# Changes to a minibinder against a Streptomycetaceae SMI1/KNR4 family protein

An aspartate in a loop, able to accept both hydrogen bonds and a salt bridge, marks the binding site on this SMI1/KNR4 family protein from Streptomycetaceae. A hydrophobic patch and a pair of helical arginines complete most of the surface met by the 66-residue minibinder. All structures and binding effects described here came from computation, not experiment.

Target sequence, possibly a single domain: MFDTQRFREVVEPVARAAGVVPWDQVEAELGHELPSDYKWLVENYGPGTIDGFLEVLQPVTKFAPIRLQSRVARSREILKTCVDHGEVIPADPSELVAVAVTDNGDTIYWVTRPRHSPDSWTIALNAARNDLWEFFDGGVVSFLTATLAREVTFALFPRNFPGRTPVTFTAHA

Starting binder sequence: LYSPFLITEEAGDNLKDPKEKVEILEKYLPLAKKKKEQSEEGGAQDYNYLDMKSHLEKYKKEAKNQ

Here is the predicted structure of the unmutated complex.
Amino acid sequence: MFDTQRFREVVEPVARAAGVVPWDQVEAELGHELPSDYKWLVENYGPGTIDGFLEVLQPVTKFAPIRLQSRVARSREILKTCVDHGEVIPADPSELVAVAVTDNGDTIYWVTRPRHSPDSWTIALNAARNDLWEFFDGGVVSFLTATLAREVTFALFPRNFPGRTPVTFTAHA
Amino acid sequence: LYSPFLITEEAGDNLKDPKEKVEILEKYLPLAKKKKEQSEEGGAQDYNYLDMKSHLEKYKKEAKNQ
């Protein structure tokens, strides 16, 4: 299970009400179920930027580059191209599902093992312009909470991320 | 506002009208420049700014040829 109270302690509250998401349609489009912590995060925070740096992808948005379904497809094609050009990646591209991007162009993925138990998925991080991969043994809410609380650090993130907690969440219109 | 690299991606992958691409990139170019100035030289924000400028110049030429 995931700790919503801890997340709310590291991220400033958002003024807008939670959105309604047609999860059955979203999951049908993706071909698999999504983790309950991600669904909570989307419903309670919606589209926006964490600390001016990290953007959690959204299944319902007018801005295609952060649309979950679009980014999953795009990132998978990029990973496949990397493998075709001889790059070694830590999992089959079909097992990496994008969930967030950073202002530096890094991609944060779920590692979808086992595929049919989304709440057991873990996190992989890949830097935009090199072959650096880092990992977190937990779901997206745990990953964000631990990162924003400075309980874990990742070499691919800039030293000024995260800022002082609670960090600002800047909602998109 | 969205990250500059996402805006360049939107213009390249999802918009079709060069005039529309120019409009969005001109709106975001000052933000990309500000982020470049606030970051380490030679890093991701330098790339984001230069990539946006390059695409903007390309789309301006395309818009003139319509």

In the starting model, the binder's S3, K35, Q45 and N48 surrounded that aspartate, target D103. Binder Y2, L6, I7 and E10 covered target F63, while binder E9 paired with target R71 and R74. Every change below was made to the binder, and each variant was built from and compared with the current lead, initially the starting design.

## S3->K/L6->E/E10->Q/Y47->W

With S3->K/L6->E/E10->Q/Y47->W, binding was expected to fall sharply. The variant could not be placed reliably on the target. S3 had hydrogen-bonded to target D103, L6 and E10 had lain against target F63 and P65, and Y47 against target R129. Putting a charge into the hydrophobic contact at position 6 was a plausible cause, although no change was tested alone.

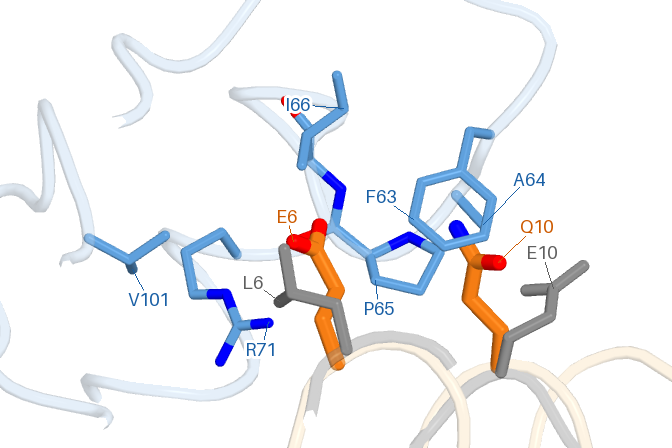
L6->E and E10->Q laid onto the earlier pose near target F63, P65 and V101, with old side chains gray, new ones orange and target residues blue. Only one of the repeated predictions is pictured each time, with dashes for its possible hydrogen bonds; the discussion ignores those that don't recur across predictions.

## Y2->R/K35->R

Once Y2->R/K35->R was introduced, the binder was predicted to hold the target more loosely. In the N-terminal loop, R2 gained a salt bridge to target E55 and stayed against F63 and H172, but lost the tyrosine's contact with I66. R35, in helix 2, kept the salt bridge to target D103 without the lysine's close packing. The added ion pair apparently did not repay the lost packing.

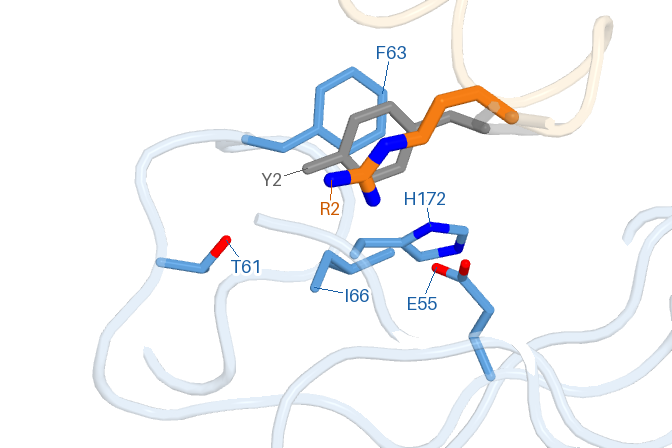
Y2->R near target E55, F63, I66 and H172.

## L6->I/E40->R

The L6->I/E40->R variant showed greatly reduced predicted binding. I6, in helix 1, kept the leucine's contacts with target F63, P65 and V101 and added I66, while loop position 40 only grazed the target in either form. Binder Q45 lost its hydrogen bond to the backbone of target D103, but the contacts did not fully explain so large a drop.

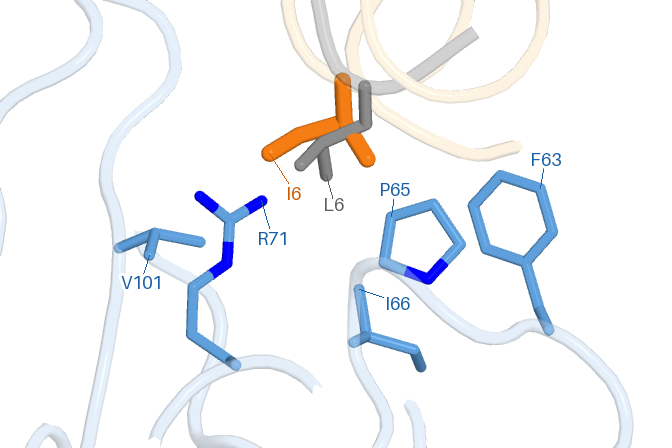
L6->I near target F63, P65, I66 and V101.

## L1->Q

With L1->Q, binding was expected to increase, and this variant became the current lead. Both leucine and glutamine only brushed target T49 and H172, so the contacts offered no explanation. A polar side chain may simply have suited the exposed terminus better.

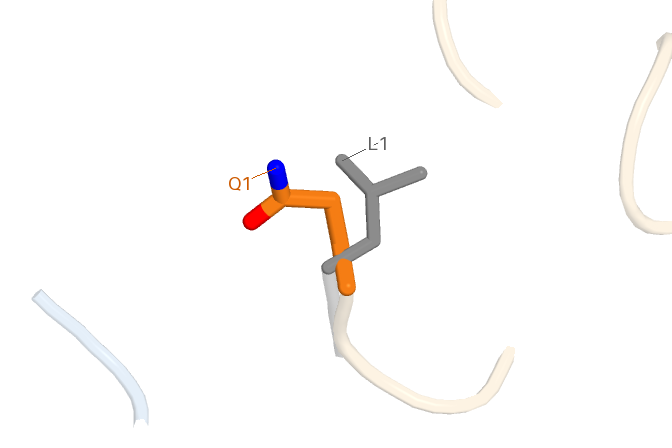
L1->Q, with no target residue close enough to be drawn.

## Q1->D/Y2->H/E9->D/Q45->V

After Q1->D/Y2->H/E9->D/Q45->V, the modelled binder held the target far more loosely. D1 remained peripheral, H2 added a hydrogen bond to target H172, and the shorter D9 kept both salt bridges but no longer lay against target R74. Valine, lacking a polar side chain, gave up the hydrogen bonds that Q45 had made from helix 3 to target D103 and N104. The pose also shifted, separating binder F5 from target V101 and binder A44 from target N104, so the loss could not be assigned to one change.

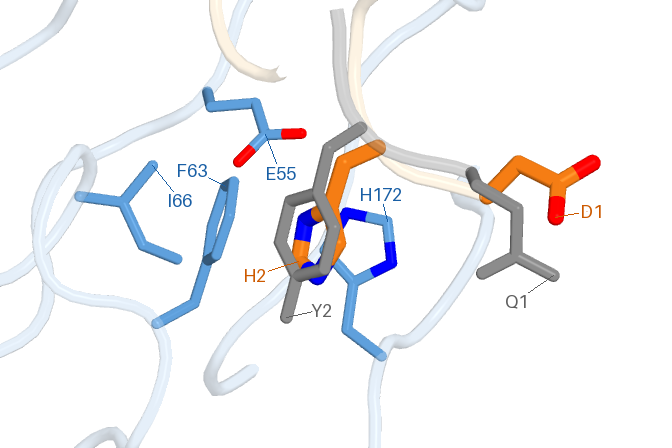
Y2->H and Q1->D near target E55, F63, I66 and H172.

## F5->W/N14->D

The F5->W/N14->D variant showed improved predicted binding and became the current lead. In helix 1, W5 retained the phenylalanine's contacts with target V101, D103 and G105, reached R71, and hydrogen-bonded to the backbone of T102. Tryptophan offers a larger ring and an NH donor that phenylalanine lacks. Binder L6 also gained target I66, whereas position 14 remained at the fringe of target A64 and P65.

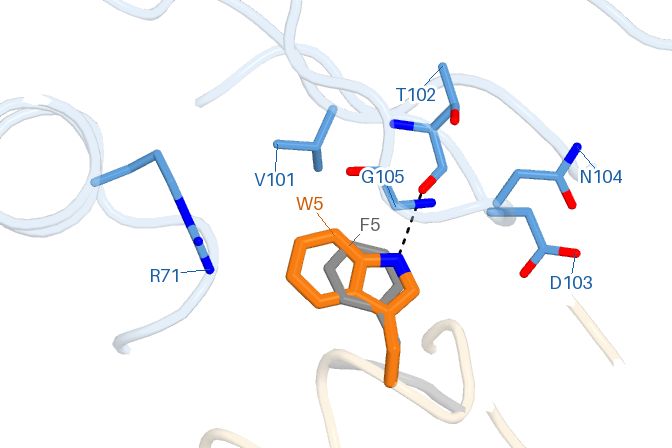
F5->W near target R71, V101, T102, D103 and G105.

## W5->F

With the reversal W5->F, binding was expected to decrease steeply. F5 lay against target G105 alone, and the hydrogen bond to T102 disappeared. Binder L6 traded target I66 for E55, and binder D14 settled against target A64. Because D14 was retained, this comparison isolated the tryptophan and suggested that it had supplied the preceding gain.

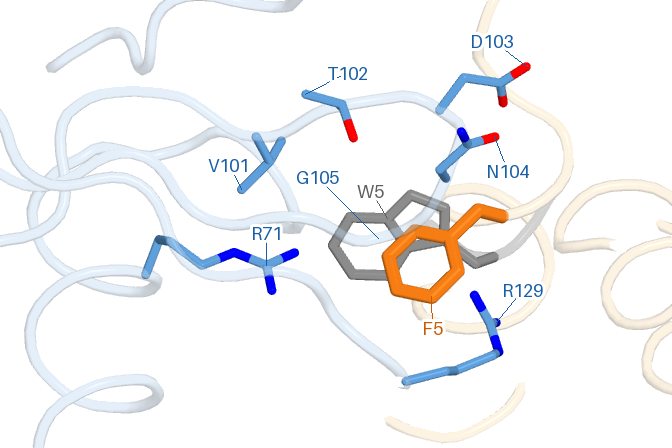
W5->F near target R71, V101, T102 and G105.

## Y2->E/E9->R

Once Y2->E/E9->R was introduced, predicted binding was much weaker, and no dependable pose emerged. Y2 had rested on target F63 and H172, and E9 had paired with target R71 and R74. An arginine facing those arginines would probably be repelled, although the loss of the ring at position 2 may also have mattered.

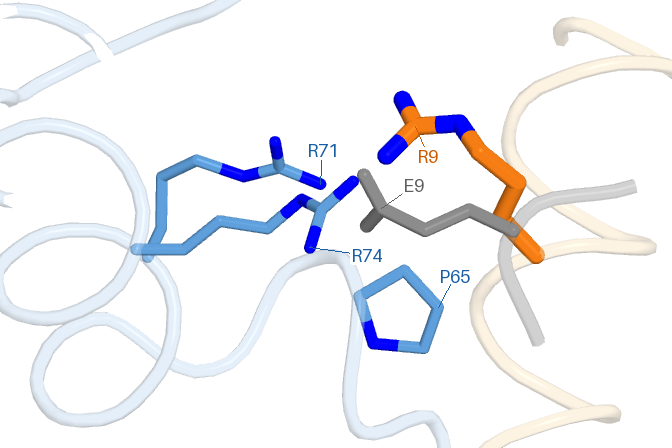
E9->R laid onto the earlier pose near target P65, R71 and R74.

## L6->F/E9->D

The L6->F/E9->D variant showed a large reduction in predicted binding, and its placement was uncertain. L6 had fitted among target F63, P65, I66 and V101, where a rigid ring may have been too bulky. Aspartate preserved the charge at position 9 but shortened its reach toward the target arginines.

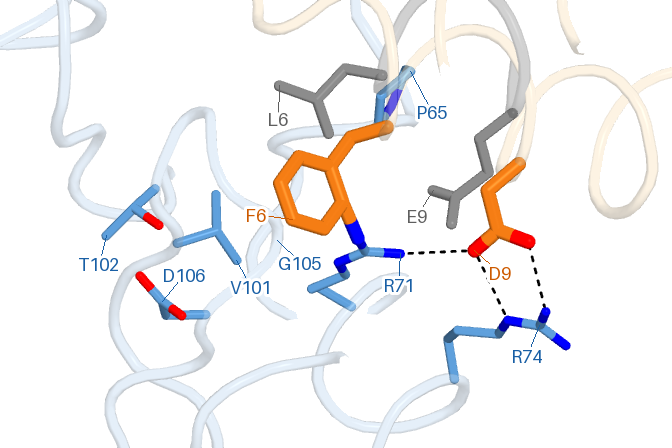
L6->F and E9->D near target P65, R71, R74 and V101.

## W5->V/L6->N

With W5->V/L6->N, binding was expected to drop far below that of the current lead. No convincing complex was obtained. Valine removed the ring and its hydrogen bond to target T102, while asparagine presented a polar amide to the hydrophobic patch around target F63. Thinning neighbouring nonpolar contacts together may have left helix 1 poorly anchored.

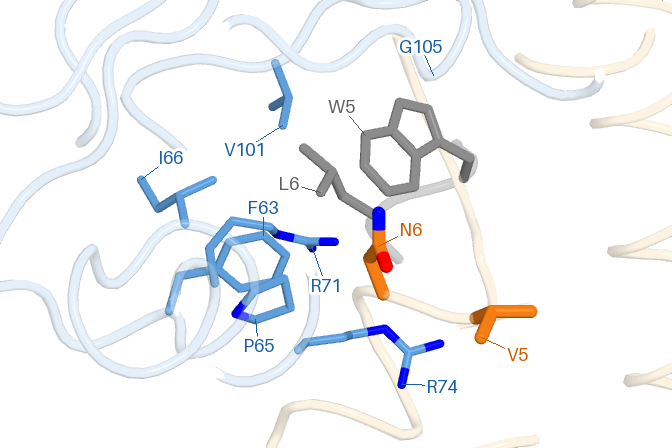
W5->V and L6->N laid onto the earlier pose near target F63, P65, I66 and V101.

## W5->E/E9->N

After W5->E/E9->N, the binder was predicted to bind much more weakly and had no well-defined position. Glutamate put a negative charge where W5 had lain beside target D103, and neutral asparagine could not replace the salt bridges from E9 to target R71 and R74. Either could have contributed.

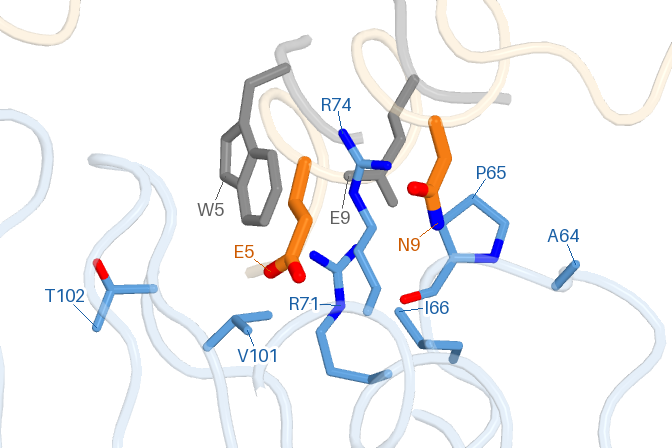
W5->E and E9->N laid onto the earlier pose near target R71, R74, V101 and T102.

## E9->G/D14->E

The E9->G/D14->E variant showed sharply reduced predicted binding, again without a trustworthy pose. D14 had only skimmed target A64 and P65, making position 9 the likelier cause. Glycine removed the carboxylate that met the target arginines, and it also tends to destabilize helices.

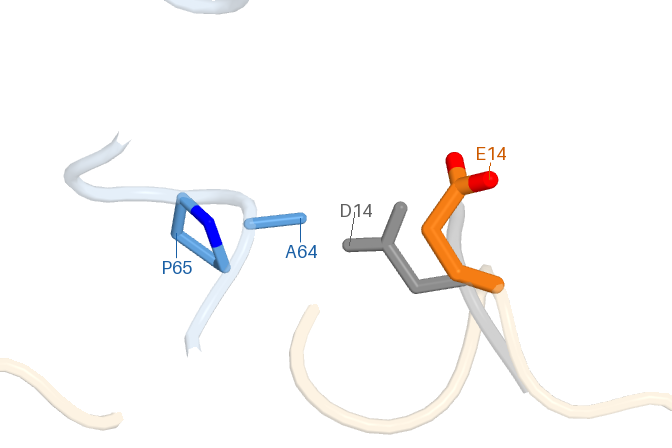
D14->E laid onto the earlier pose near target A64 and P65.

## S3->F/E10->Q/E40->P/D46->E

With S3->F/E10->Q/E40->P/D46->E, binding was expected to increase, and all these changes passed into the current lead. F3 gave up the serine's hydrogen bond to target D103 but spread from the N-terminal loop across target T49, G52, F53, L54, E55, T102 and D103. Q10 kept the contacts with target F63 and P65, and positions 40 and 46 had no persistent target contact before or after. Burial of the new ring was the most plausible source of the gain, though it was not isolated.

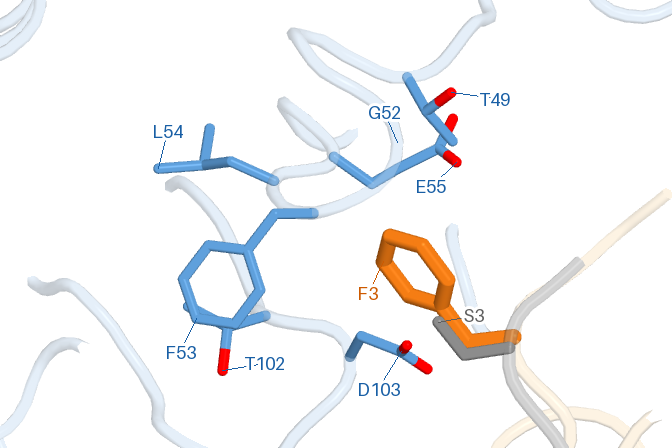
S3->F near target T49, G52, F53, L54, E55, T102 and D103.

## Y2->L/W5->F

Once Y2->L/W5->F was introduced, the modelled binder held the target less tightly. L2 preserved the contacts with target F63 and H172. F5 still met target V101, D103 and G105 but lost R71 and the hydrogen bond to T102, and binder Q45 lost a hydrogen bond to target D103. The direction agreed with the earlier W5->F result, though L2 may have contributed.

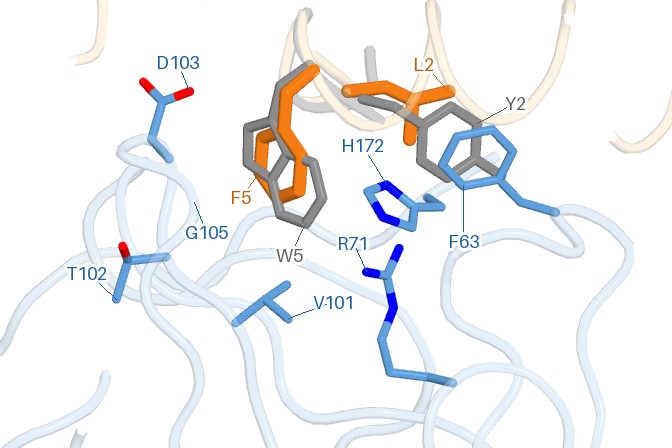
W5->F and Y2->L near target F63, R71, V101, T102 and H172.

## Q1->M/Y2->F/F3->E/D13->E

The Q1->M/Y2->F/F3->E/D13->E variant showed far weaker predicted binding and could not be positioned with confidence. Position 1 had been peripheral, F2 retained a ring, and E13 retained the charge that had paired with target R74. The most drastic change, F3->E, replaced a broadly packed ring with a carboxylate near target E55 and D103, where repulsion seemed likely.

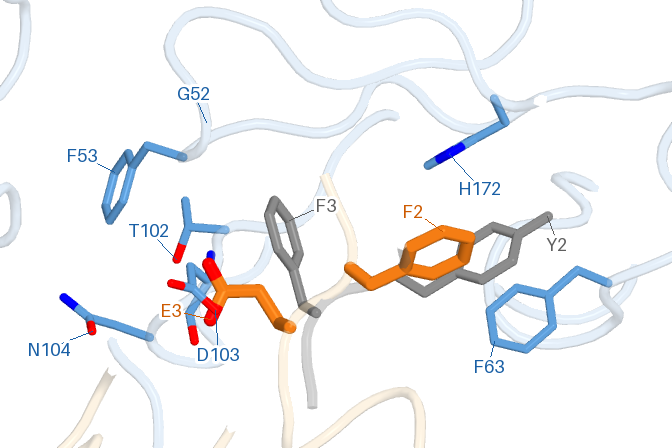
F3->E and Y2->F laid onto the earlier pose near target G52, F53, F63, D103 and H172.

## W5->V/D13->E

With W5->V/D13->E, binding was expected to stay about level, and the current lead was retained. V5 touched only target G105, but the longer E13, in helix 1, lay against target R74 while keeping its salt bridge. Binder L6 gained target V101 and binder D14 gained target A64, whereas binder F3 lost target E55. The new contacts may have offset the missing ring, so tryptophan was not indispensable in this setting.

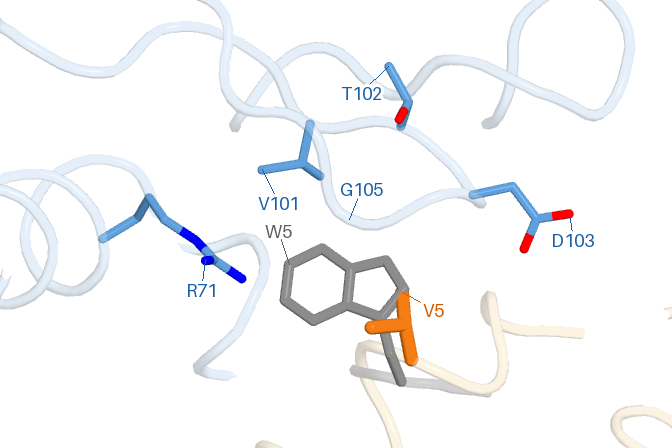
W5->V near target R71, V101, T102, D103 and G105.

## F3->W/K35->H

After F3->W/K35->H, the binder was predicted to bind far more loosely. W3 covered much the same surface as F3, gaining target V101 and losing G52, but H35 lost the lysine's salt bridge and only grazed target D103. Binder N48 lost its hydrogen bond to the D103 backbone, while binder W5 exchanged its packing against D103 for a backbone hydrogen bond. Both the larger ring and the shorter, mostly neutral histidine could have disturbed this cluster.

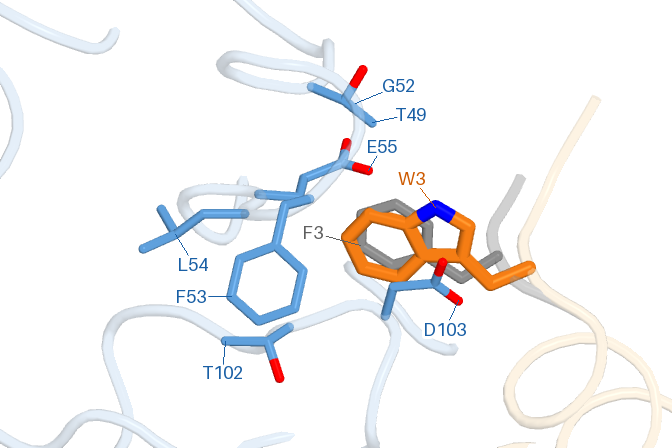
F3->W near target T49, G52, F53, L54, E55, T102 and D103.

## The final design and what the target favored

The best design carried L1->Q/S3->F/F5->W/E10->Q/N14->D/E40->P/D46->E. It was predicted to bind far better than the starting design, with a confidently modelled interface.

Final binder sequence: QYFPWLITEQAGDDLKDPKEKVEILEKYLPLAKKKKEQSPEGGAQEYNYLDMKSHLEKYKKEAKNQ

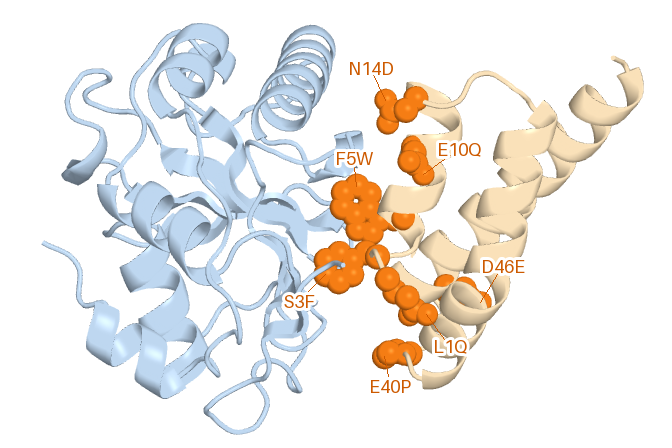
The whole final complex, with the target pale blue, the binder pale orange and side chains that differ from the start as orange spheres.

The predictions favored phenylalanine at binder position 3, spread over the target surface around F53 and L54, and tryptophan at position 5, reaching target R71 and the T102 backbone. Tryptophan outperformed phenylalanine there, although valine was tolerated alongside E13. Around target F63, the favored set was Y2, L6, I7 and Q10. Target R71 and R74 were best met by glutamate at binder position 9, with another acid at 13, and target D103 by the binder's positive K35 and the amides of Q45 and N48.

The predictions argued against acids at binder positions 3 and 5, polar or bulkier residues at 6, a shortened, neutral or reversed charge at 9, and loss of the polar partners of target D103. Even isoleucine at position 6 fared poorly. These cautions rested on combined changes, so they remain inferences about individual positions.